The target is the Gp12 protein from Clostridium, possibly a single domain of it: MKLILNGKEYKVDKITRKKNTIFNEAYEKIKVKAETNAEFNDDDLDLMVAIIVKLYDEQFTEDEVNEDMEVADIIFNFMQVQIEIQSKLNRNIEKAQKAFQKGK

The starting binder is a 112-residue nanobody: EVQLVESGGGLVQAGGSLRLSCVASGIDYDLLYAAWYRQPPGNERDWVATISLTRTKYADSVKGRFTVSRDNAKNTLYLQMNSLEPEDTATYYCWDKLYDIWGQGTLVTVSS

Modelled complex:
């Protein structure tokens, strides 16, 4: 997965189980707020920023994100992580299904 | 199950120092977004300090006197309290935003 900050592209290829666990815990809380039309407070945004920085292996800082990334992009990049994780899972399931068919 | 356990509270004279600890247990993970709160006797719980990966924030009443930090290897959050005042008397709680859990609290009493 990737994001742009100050015109520079940052990438992460590997989402470890620890990173996935941390993200999923936050995602469920953010998803509930989005589904109930509750507003995100500063603590919610700060948590999203901390998770983004952690998932990107601290290649940039929380201060850089908070100063240079628009709020809408913070939320977008956080939500995009779920899509990226799900996309990888679907590809791996497809590969496993093809391998199982060939092993008959 | 994730648990937070505070310790290090006690009786101290004004101008003294204490270091509070908050140990997270139940899973092996980092404390990504955590905070200290305090509840003075007969009052509501007030925010004291917040720590994320590298950022810290403090209530105006404690700036320059209190320092929040963590040791990820020990899953422990710290609150170093210096230049303590009688108004700092409270039960101090740690809170983790990710799991939305609180510790049981540790009492700090600052005498004149």
């Amino acid at each position: 997965m990737k994001l742009i900050l100050n015109g520079k592209e940052y990438k992460v290829d590997k989402i470890t189980r620890k990173k996935n666990t941390i993200f999923n815990e936050a995602y469920e809380k953010i998803k509930v707020k989005a589904e109930t039309n509750a507003e995100f407070n500063d603590d919610d945004l700060d948590l999203m920023v901390a998770i983004i920085v952690k998932l990107y292996d601290e290649q940039f800082t929380e201060d850089e994100v908070n100063e240079d990334m628009e709020v809408a992009d913070i939320i977008f990049n956080f939500m995009q992580v779920q899509i990226e994780i799900q996309s990888k899972l679907n590809r791996n399931i497809e590969k496993a299904q093809k391998a199982f068919q060939k092993g008959k | 199950e994730v648990q937070l356990v505070e310790s290090g509270g006690g009786l101290v004279q004004a101008g003294g120092s204490l270091r509070l600890s908050c140990v997270a247990s139940g899973i092996d993970y980092d404390l990504l977004y955590a905070a200290w709160y305090r509840q003075p006797p007969g009052n509501e719980r007030d925010w004291v300090a917040t720590i994320s990966l590298t950022r810290t924030k403090y209530a105006d009443s404690v700036k320059g006197r209190f320092t929040v930090s963590r040791d990820n290897a020990k899953n422990t959050l710290y609150l170093q309290m210096n230049s303590l005042e009688p108004e700092d008397t409270a039960t101090y709680y740690c809170w983790d935003k990710l799991y939305d859990i609180w510790g049981q609290g540790t009492l700090v009493t600052v005498s004149s």

The site is mostly helical. Target I22, L47 and A50 offer nonpolar surface among charged residues such as D43, D46 and K54, with E62 and D63 just past a loop. The binder reaches it with CDR1 (around position 30), CDR2 (around 54) and CDR3 (around 98), numbered sequentially along the chain.

All structures and binding effects here are computed, not measured. Each step mutates the template, meaning the best design so far.

Do Y to P at position 29, L to H at 53 and R to H at 55 undermine what the template does well? Yes, predicted binding falls sharply. Binder L53 lies against target A50, V53 and E62, while binder R55 forms salt bridges with target D46 and D63. The variant has no reliable pose, leaving the cause unclear.

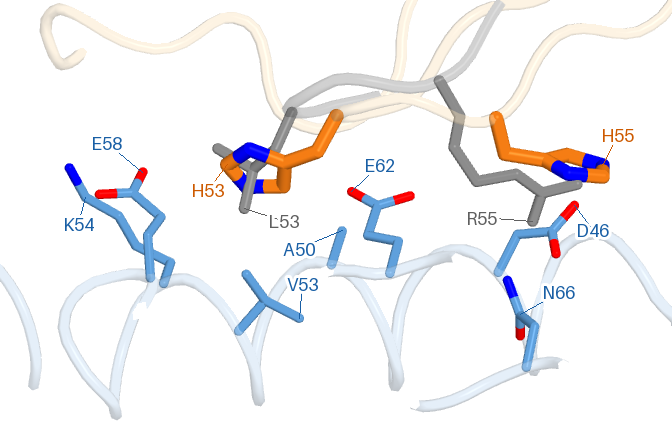
Binder L53H and R55H near target D46, A50 and E62, with old side chains gray, new ones orange and target residues blue. Each close-up shows one of several predicted models, with close polar atoms joined by dashes; only those that persist from model to model count as bonds in the text.

Does Y to H at position 33 strengthen the binder's hold? No, predicted binding gets weaker. The tyrosine hydrogen-bonds to target D43 and D46 and rests against L47. Histidine yields no dependable pose, perhaps because its smaller, more polar ring covers this patch less well.

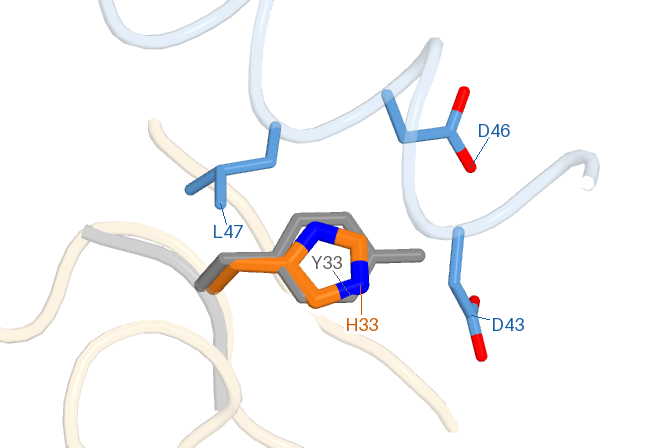
Binder Y33H beside target D43, D46 and L47.

If you tried L to V at position 53, what would you anticipate? A large predicted improvement, and this becomes the template. Valine keeps the packing on target A50 and V53 and the backbone hydrogen bond to E62, and adds K54 and E58. Binder T54 gains contact with target T61 and the E62 backbone, although binder Y33 loses its hydrogen bonds. The shorter side chain may let CDR2 settle closer.

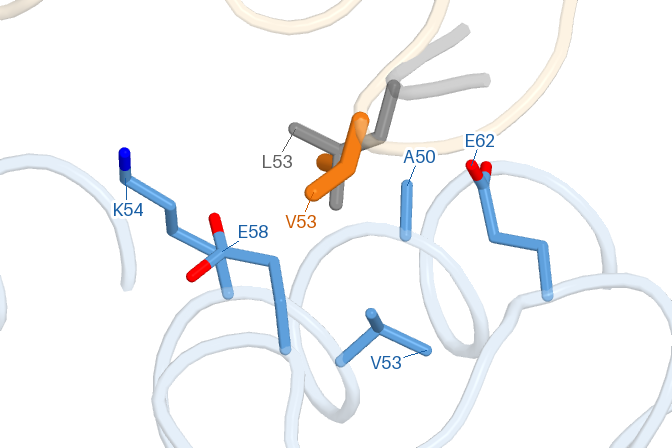
Binder L53V among target A50, V53, K54, E58 and E62.

Is the variant with Y to F at position 29, L to V at 32, Y to N at 33 and K to E at 97 predicted to bind better? No, far worse, and its placement is uncertain. Binder K97 sits against target D43 and L47, so glutamate there could be repelled by D43, though any of the four mutations may contribute.

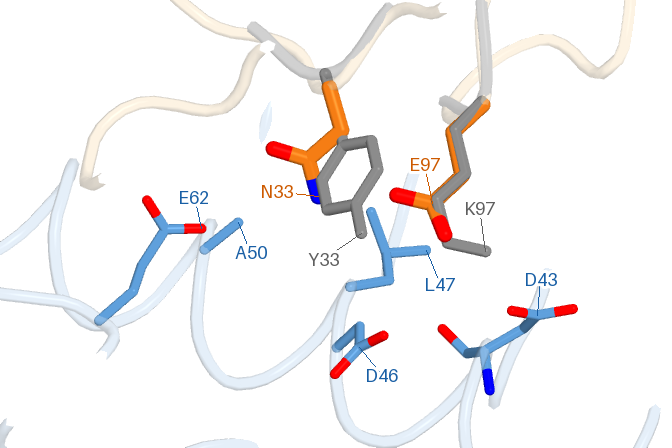
Binder K97E and Y33N, overlaid on the template's pose, near target D43, D46 and L47.

Do D to T at position 28, T to I at 54 and K to N at 97 undermine the template? Yes, severely, by prediction. Isoleucine lacks the hydroxyl that binder T54 offers target E62, and asparagine removes a positive charge near target D43. With no trustworthy pose, both explanations remain guesses.

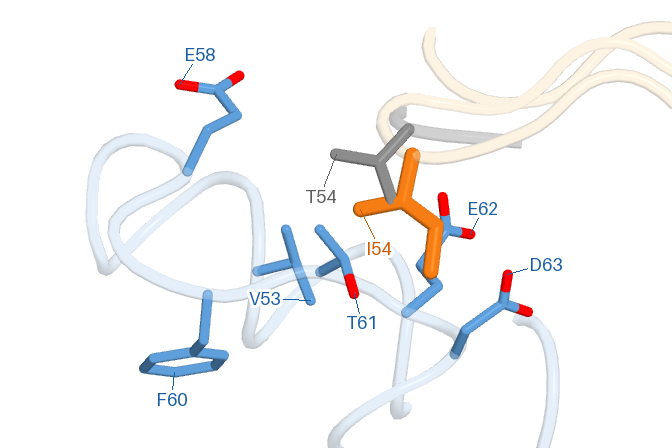
Binder T54I, overlaid on the template's pose, near target T61 and E62.

Do Y to W at position 29, Y to D at 33 and S to V at 52 tighten the hold? No, predicted binding is much weaker, and no clear pose emerges. Aspartate would put a negative charge beside target D46, and valine cannot replace the hydrogen bond from binder S52 to target E62. Either could be costly.

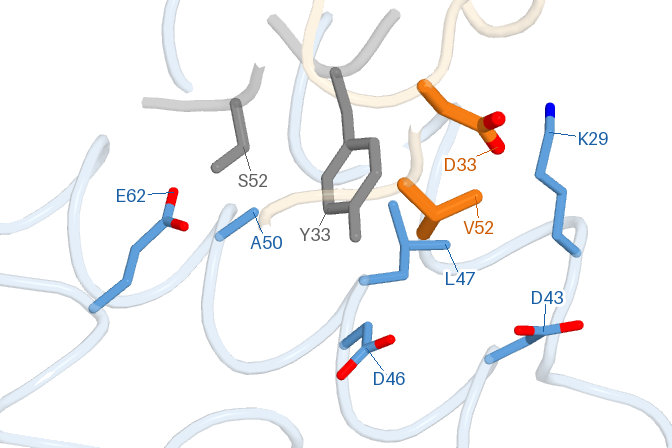
Binder Y33D and S52V near target D43, D46 and E62.

What would you expect from K to R at position 57? Essentially no predicted change, so the template stays. The lysine now has no steady target contact, and arginine only grazes target D46, suggesting a peripheral position.

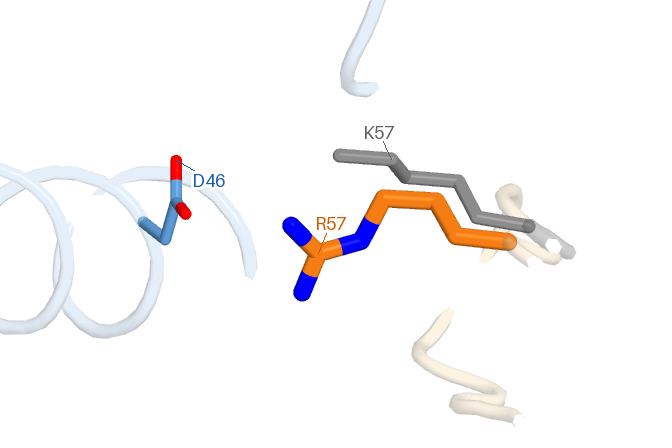
Binder K57R near target D46.

Is the variant with D to N at position 28, Y to F at 33, Y to L at 99 and D to S at 100 predicted to be the better binder? No, it is comparable and is not kept. Binder F33 retains the packing on target D46 and A50 and adds L47, so the tyrosine hydroxyl seems dispensable here. Binder L99 still meets target E25, and binder S100 gains a hydrogen bond to target K29 without net benefit.

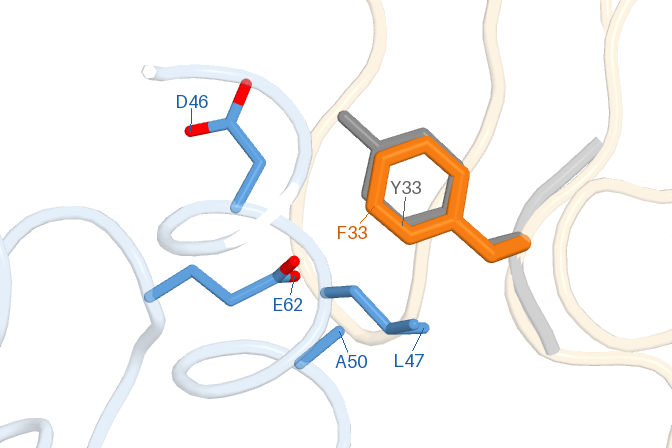
Binder Y33F beside target D46, L47 and A50.

Do D to N at position 28, Y to S at 29, L to I at 32 and K to R at 57 undermine the template? No, they are predicted to build on it, and all four carry forward. Binder I32 reaches target I22 as well as K54, while binder S29 keeps I22 but releases K18. Positions 28 and 57 make only glancing contact. Repacking around target I22 may explain the gain, but no mutation can claim it alone.

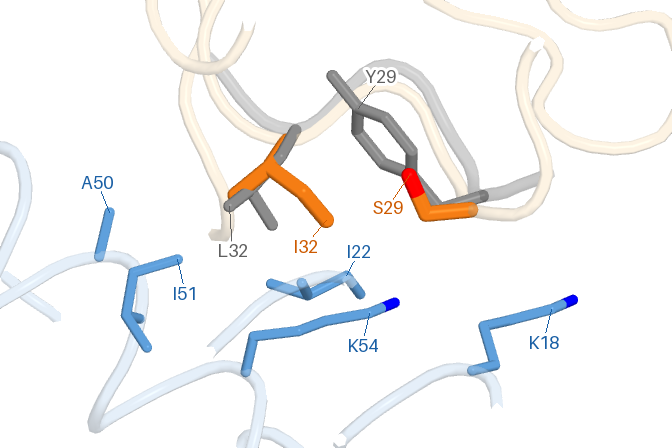
Binder L32I and Y29S near target K18, I22 and K54.

Do R to N at position 55, K to F at 97 and L to F at 98 strengthen the hold? No, predicted binding drops steeply, with no credible pose. Two positive charges vanish beside target D63 and D43. An aromatic ring might also crowd the spot where binder L98 nestles against target I22, E25 and A26.

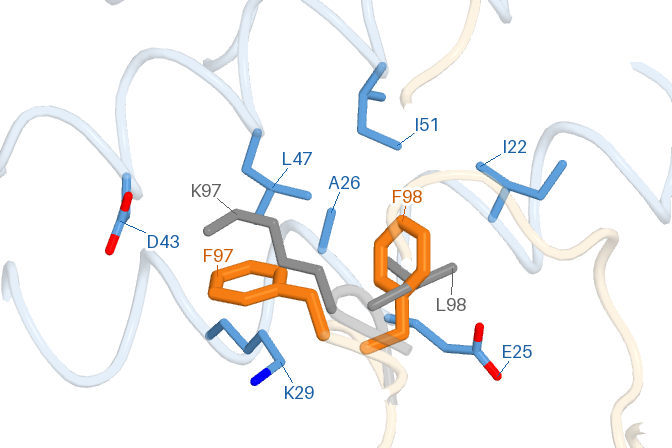
Binder L98F and K97F near target I22, A26, D43 and L47.

If you tried T to G at position 54, what would you anticipate? A large predicted decline. Threonine packs against target E58 and T61 and makes several hydrogen bonds with E62. Glycine keeps just one, through its backbone, and binder V53 loses target K54. The threonine side chain appears to anchor CDR2.

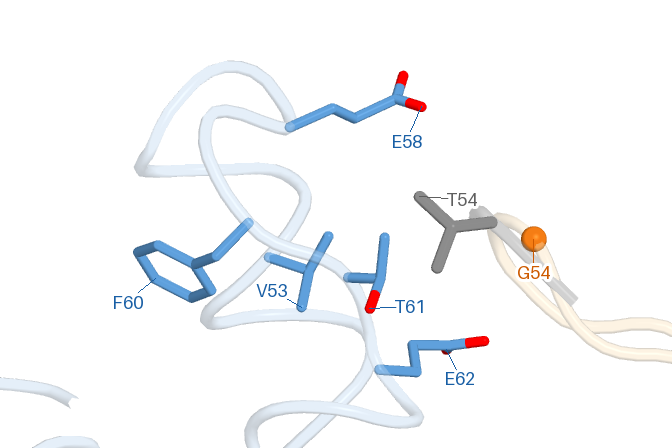
Binder T54G beside target E58, T61 and E62.

Is the variant with R to S at position 55 predicted to bind better? No, about the same, so arginine stays. The salt bridge to target D63 and the backbone hydrogen bond to E62 fade to slight contact. They apparently add little, perhaps because water competes well for such charged partners.

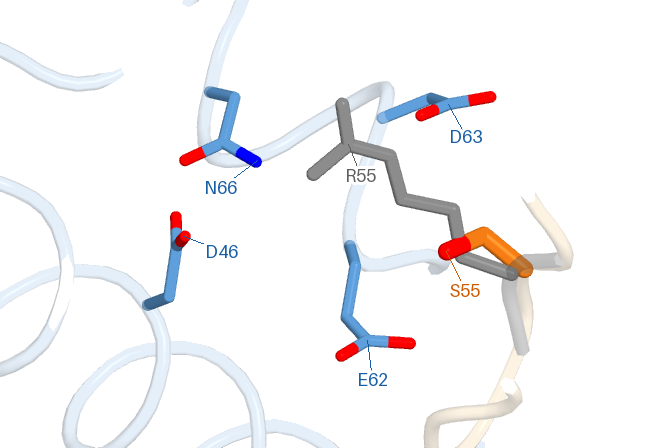
Binder R55S near target E62 and D63.

Do T to L at position 54, R to G at 55 and L to F at 98 undermine the template? Yes, predicted binding is far poorer and the pose unresolved. Losing the threonine's hydrogen bonding to target E62 is a plausible cause, though glycine could also loosen CDR2 and phenylalanine could crowd CDR3.

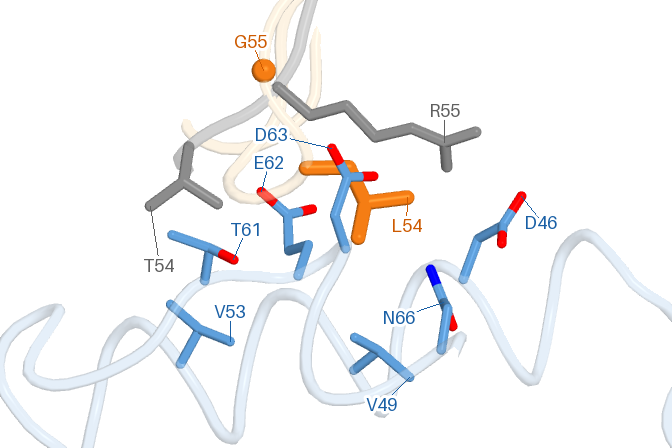
Binder T54L and R55G, overlaid on the template's pose, near target T61, E62 and D63.

Does T to S at position 54 strengthen the hold? No, predicted binding weakens. Serine preserves the hydrogen bonds with target E62 and the packing on T61 but loses E58. Since glycine costs more, both threonine's hydroxyl and its methyl group probably contribute.

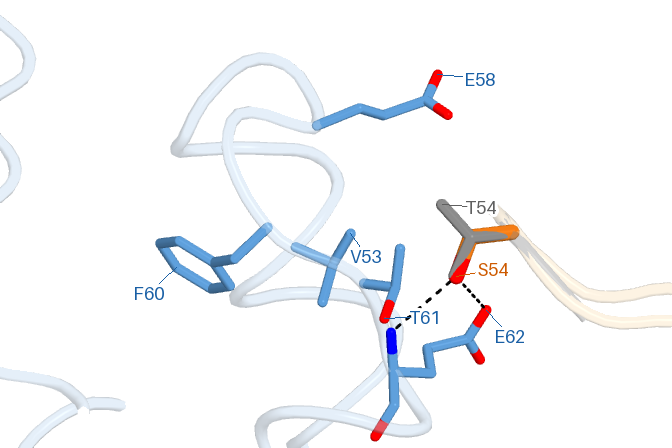
Binder T54S beside target E58, T61 and E62.

What would you expect from S to A at position 29, I to P at 32 and R to S at 57? A predicted improvement, making this the template. Binder A29 moves from target I22 to K18 and T21, and binder P32 trades target I22 and K54 for I51. Binder I27 gains target T21 and binder L98 gains target L47, while binder D30 loses a salt bridge to target K18. Binder S57 makes no lasting contact. Together, the mutations may seat CDR1 more snugly on nonpolar surface.

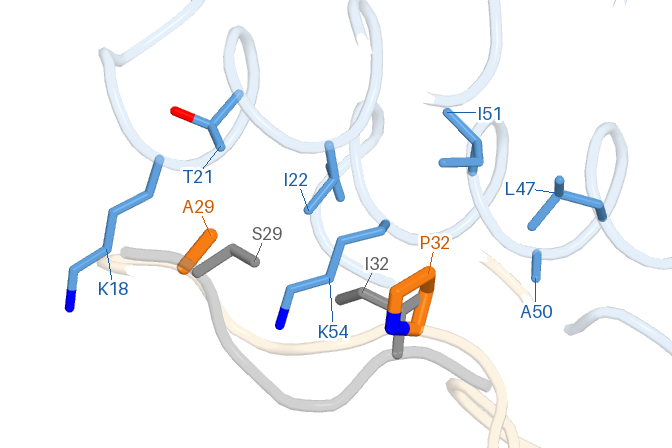
Binder I32P and S29A near target K18, T21, I22 and I51.

Is the variant with P to Y at position 32 predicted to be the better binder? No, far worse. Tyrosine leaves target I51 for I22 and K54, hydrogen-bonding to the latter, and the salt bridge to target K18 returns. Yet binder I27 and A29 both lose target T21, suggesting that the bulky ring displaces the loop.

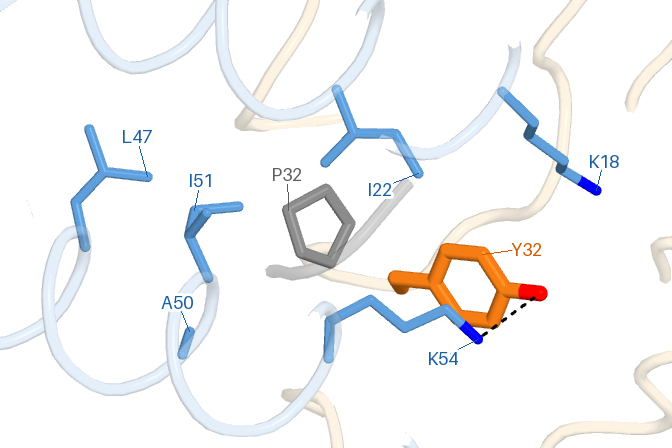
Binder P32Y near target I22, I51 and K54.

Do Y to R at position 33, T to N at 54 and L to D at 98 undermine the template? Yes, heavily in the prediction, which finds no convincing pose. Aspartate would bring charge to the nonpolar patch of target I22, A26 and L47, next to acidic E25. The contacts of binder Y33 and T54 are also at risk, so blame cannot be assigned.

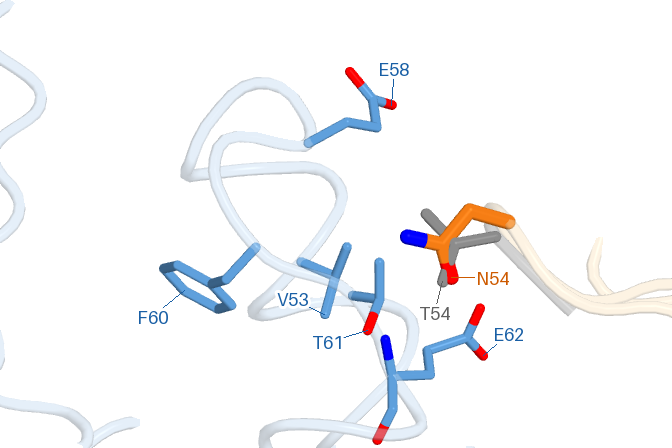
Binder T54N, overlaid on the template's pose, near target E58, T61 and E62.

Do N to D at position 28, V to L at 53, L to Y at 98 and Y to H at 99 strengthen the hold? No, predicted binding is much weaker, with no well-defined pose. Leucine at 53 reverses an earlier gain, and tyrosine may be too large for the space against target I22 and A26, but neither is tested alone here.

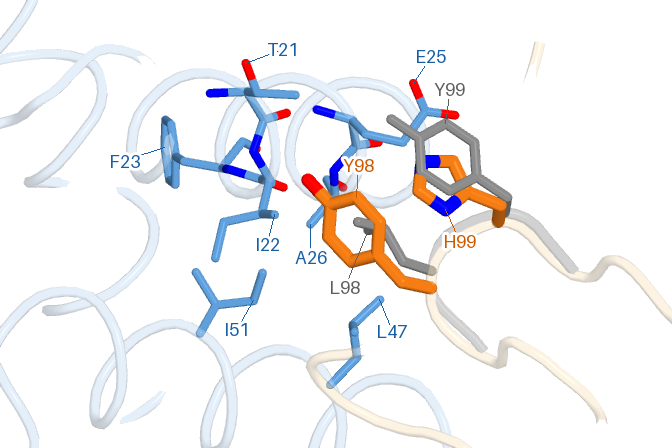
Binder L98Y and Y99H, overlaid on the template's pose, near target I22, E25 and A26.

If you tried N to G at position 28, A to S at 29, P to I at 32 and Y to R at 99, what would you anticipate? A predicted decline. Binder R99 adds a salt bridge to target E25, but positions 29 and 32 return to their earlier contacts, giving up target T21 and I51. Binder K97 also loses its salt bridge to target D43. The new charge pairing seems not to compensate.

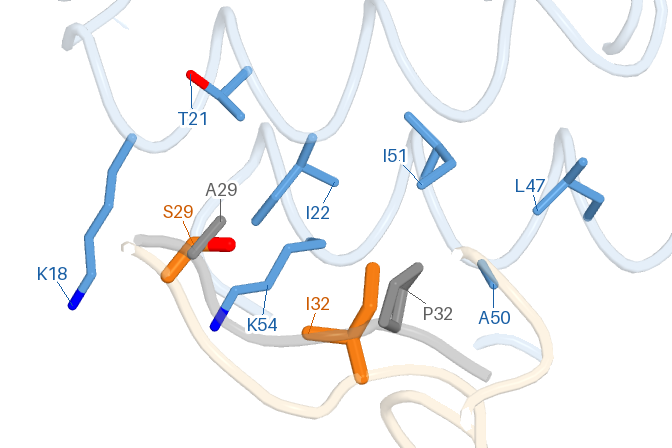
Binder A29S and P32I near target K18, T21, I22 and I51.

The best design overall, predicted to bind far better than the start and with a confidently modelled interface, carries N28, A29, P32, V53 and S57: EVQLVESGGGLVQAGGSLRLSCVASGINADLPYAAWYRQPPGNERDWVATISVTRTSYADSVKGRFTVSRDNAKNTLYLQMNSLEPEDTATYYCWDKLYDIWGQGTLVTVSS

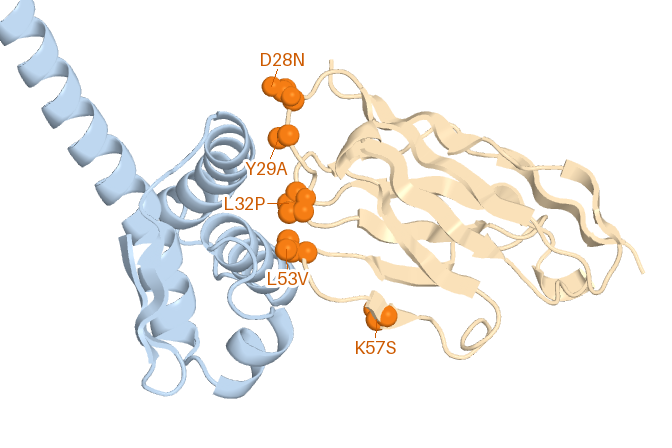
The final complex, with the target pale blue, the binder pale orange and side chains that differ from the start as orange spheres.

The predictions most clearly favor compact, branched residues in CDR2: valine at binder position 53 against target A50, V53, K54 and E58, and threonine at 54 to pack on the target loop and hydrogen-bond to E62. In CDR1 they favor small A29 and P32 together, facing target T21 and I51, and an aromatic tyrosine or phenylalanine at 33 over target D46. Binder S52, K97 and L98 look worth keeping for their contacts with target E62, D43 and the I22 patch respectively, though they were changed only alongside other residues. Binder positions 55 and 57 appear more tolerant.

The predictions disfavor tyrosine at 32, histidine at 33, leucine at 53, any trimming of threonine 54 and, less certainly, acidic residues near the target's own. An extra salt bridge or hydrogen bond is no guarantee of better predicted binding on this surface, where close fit seems to count for more.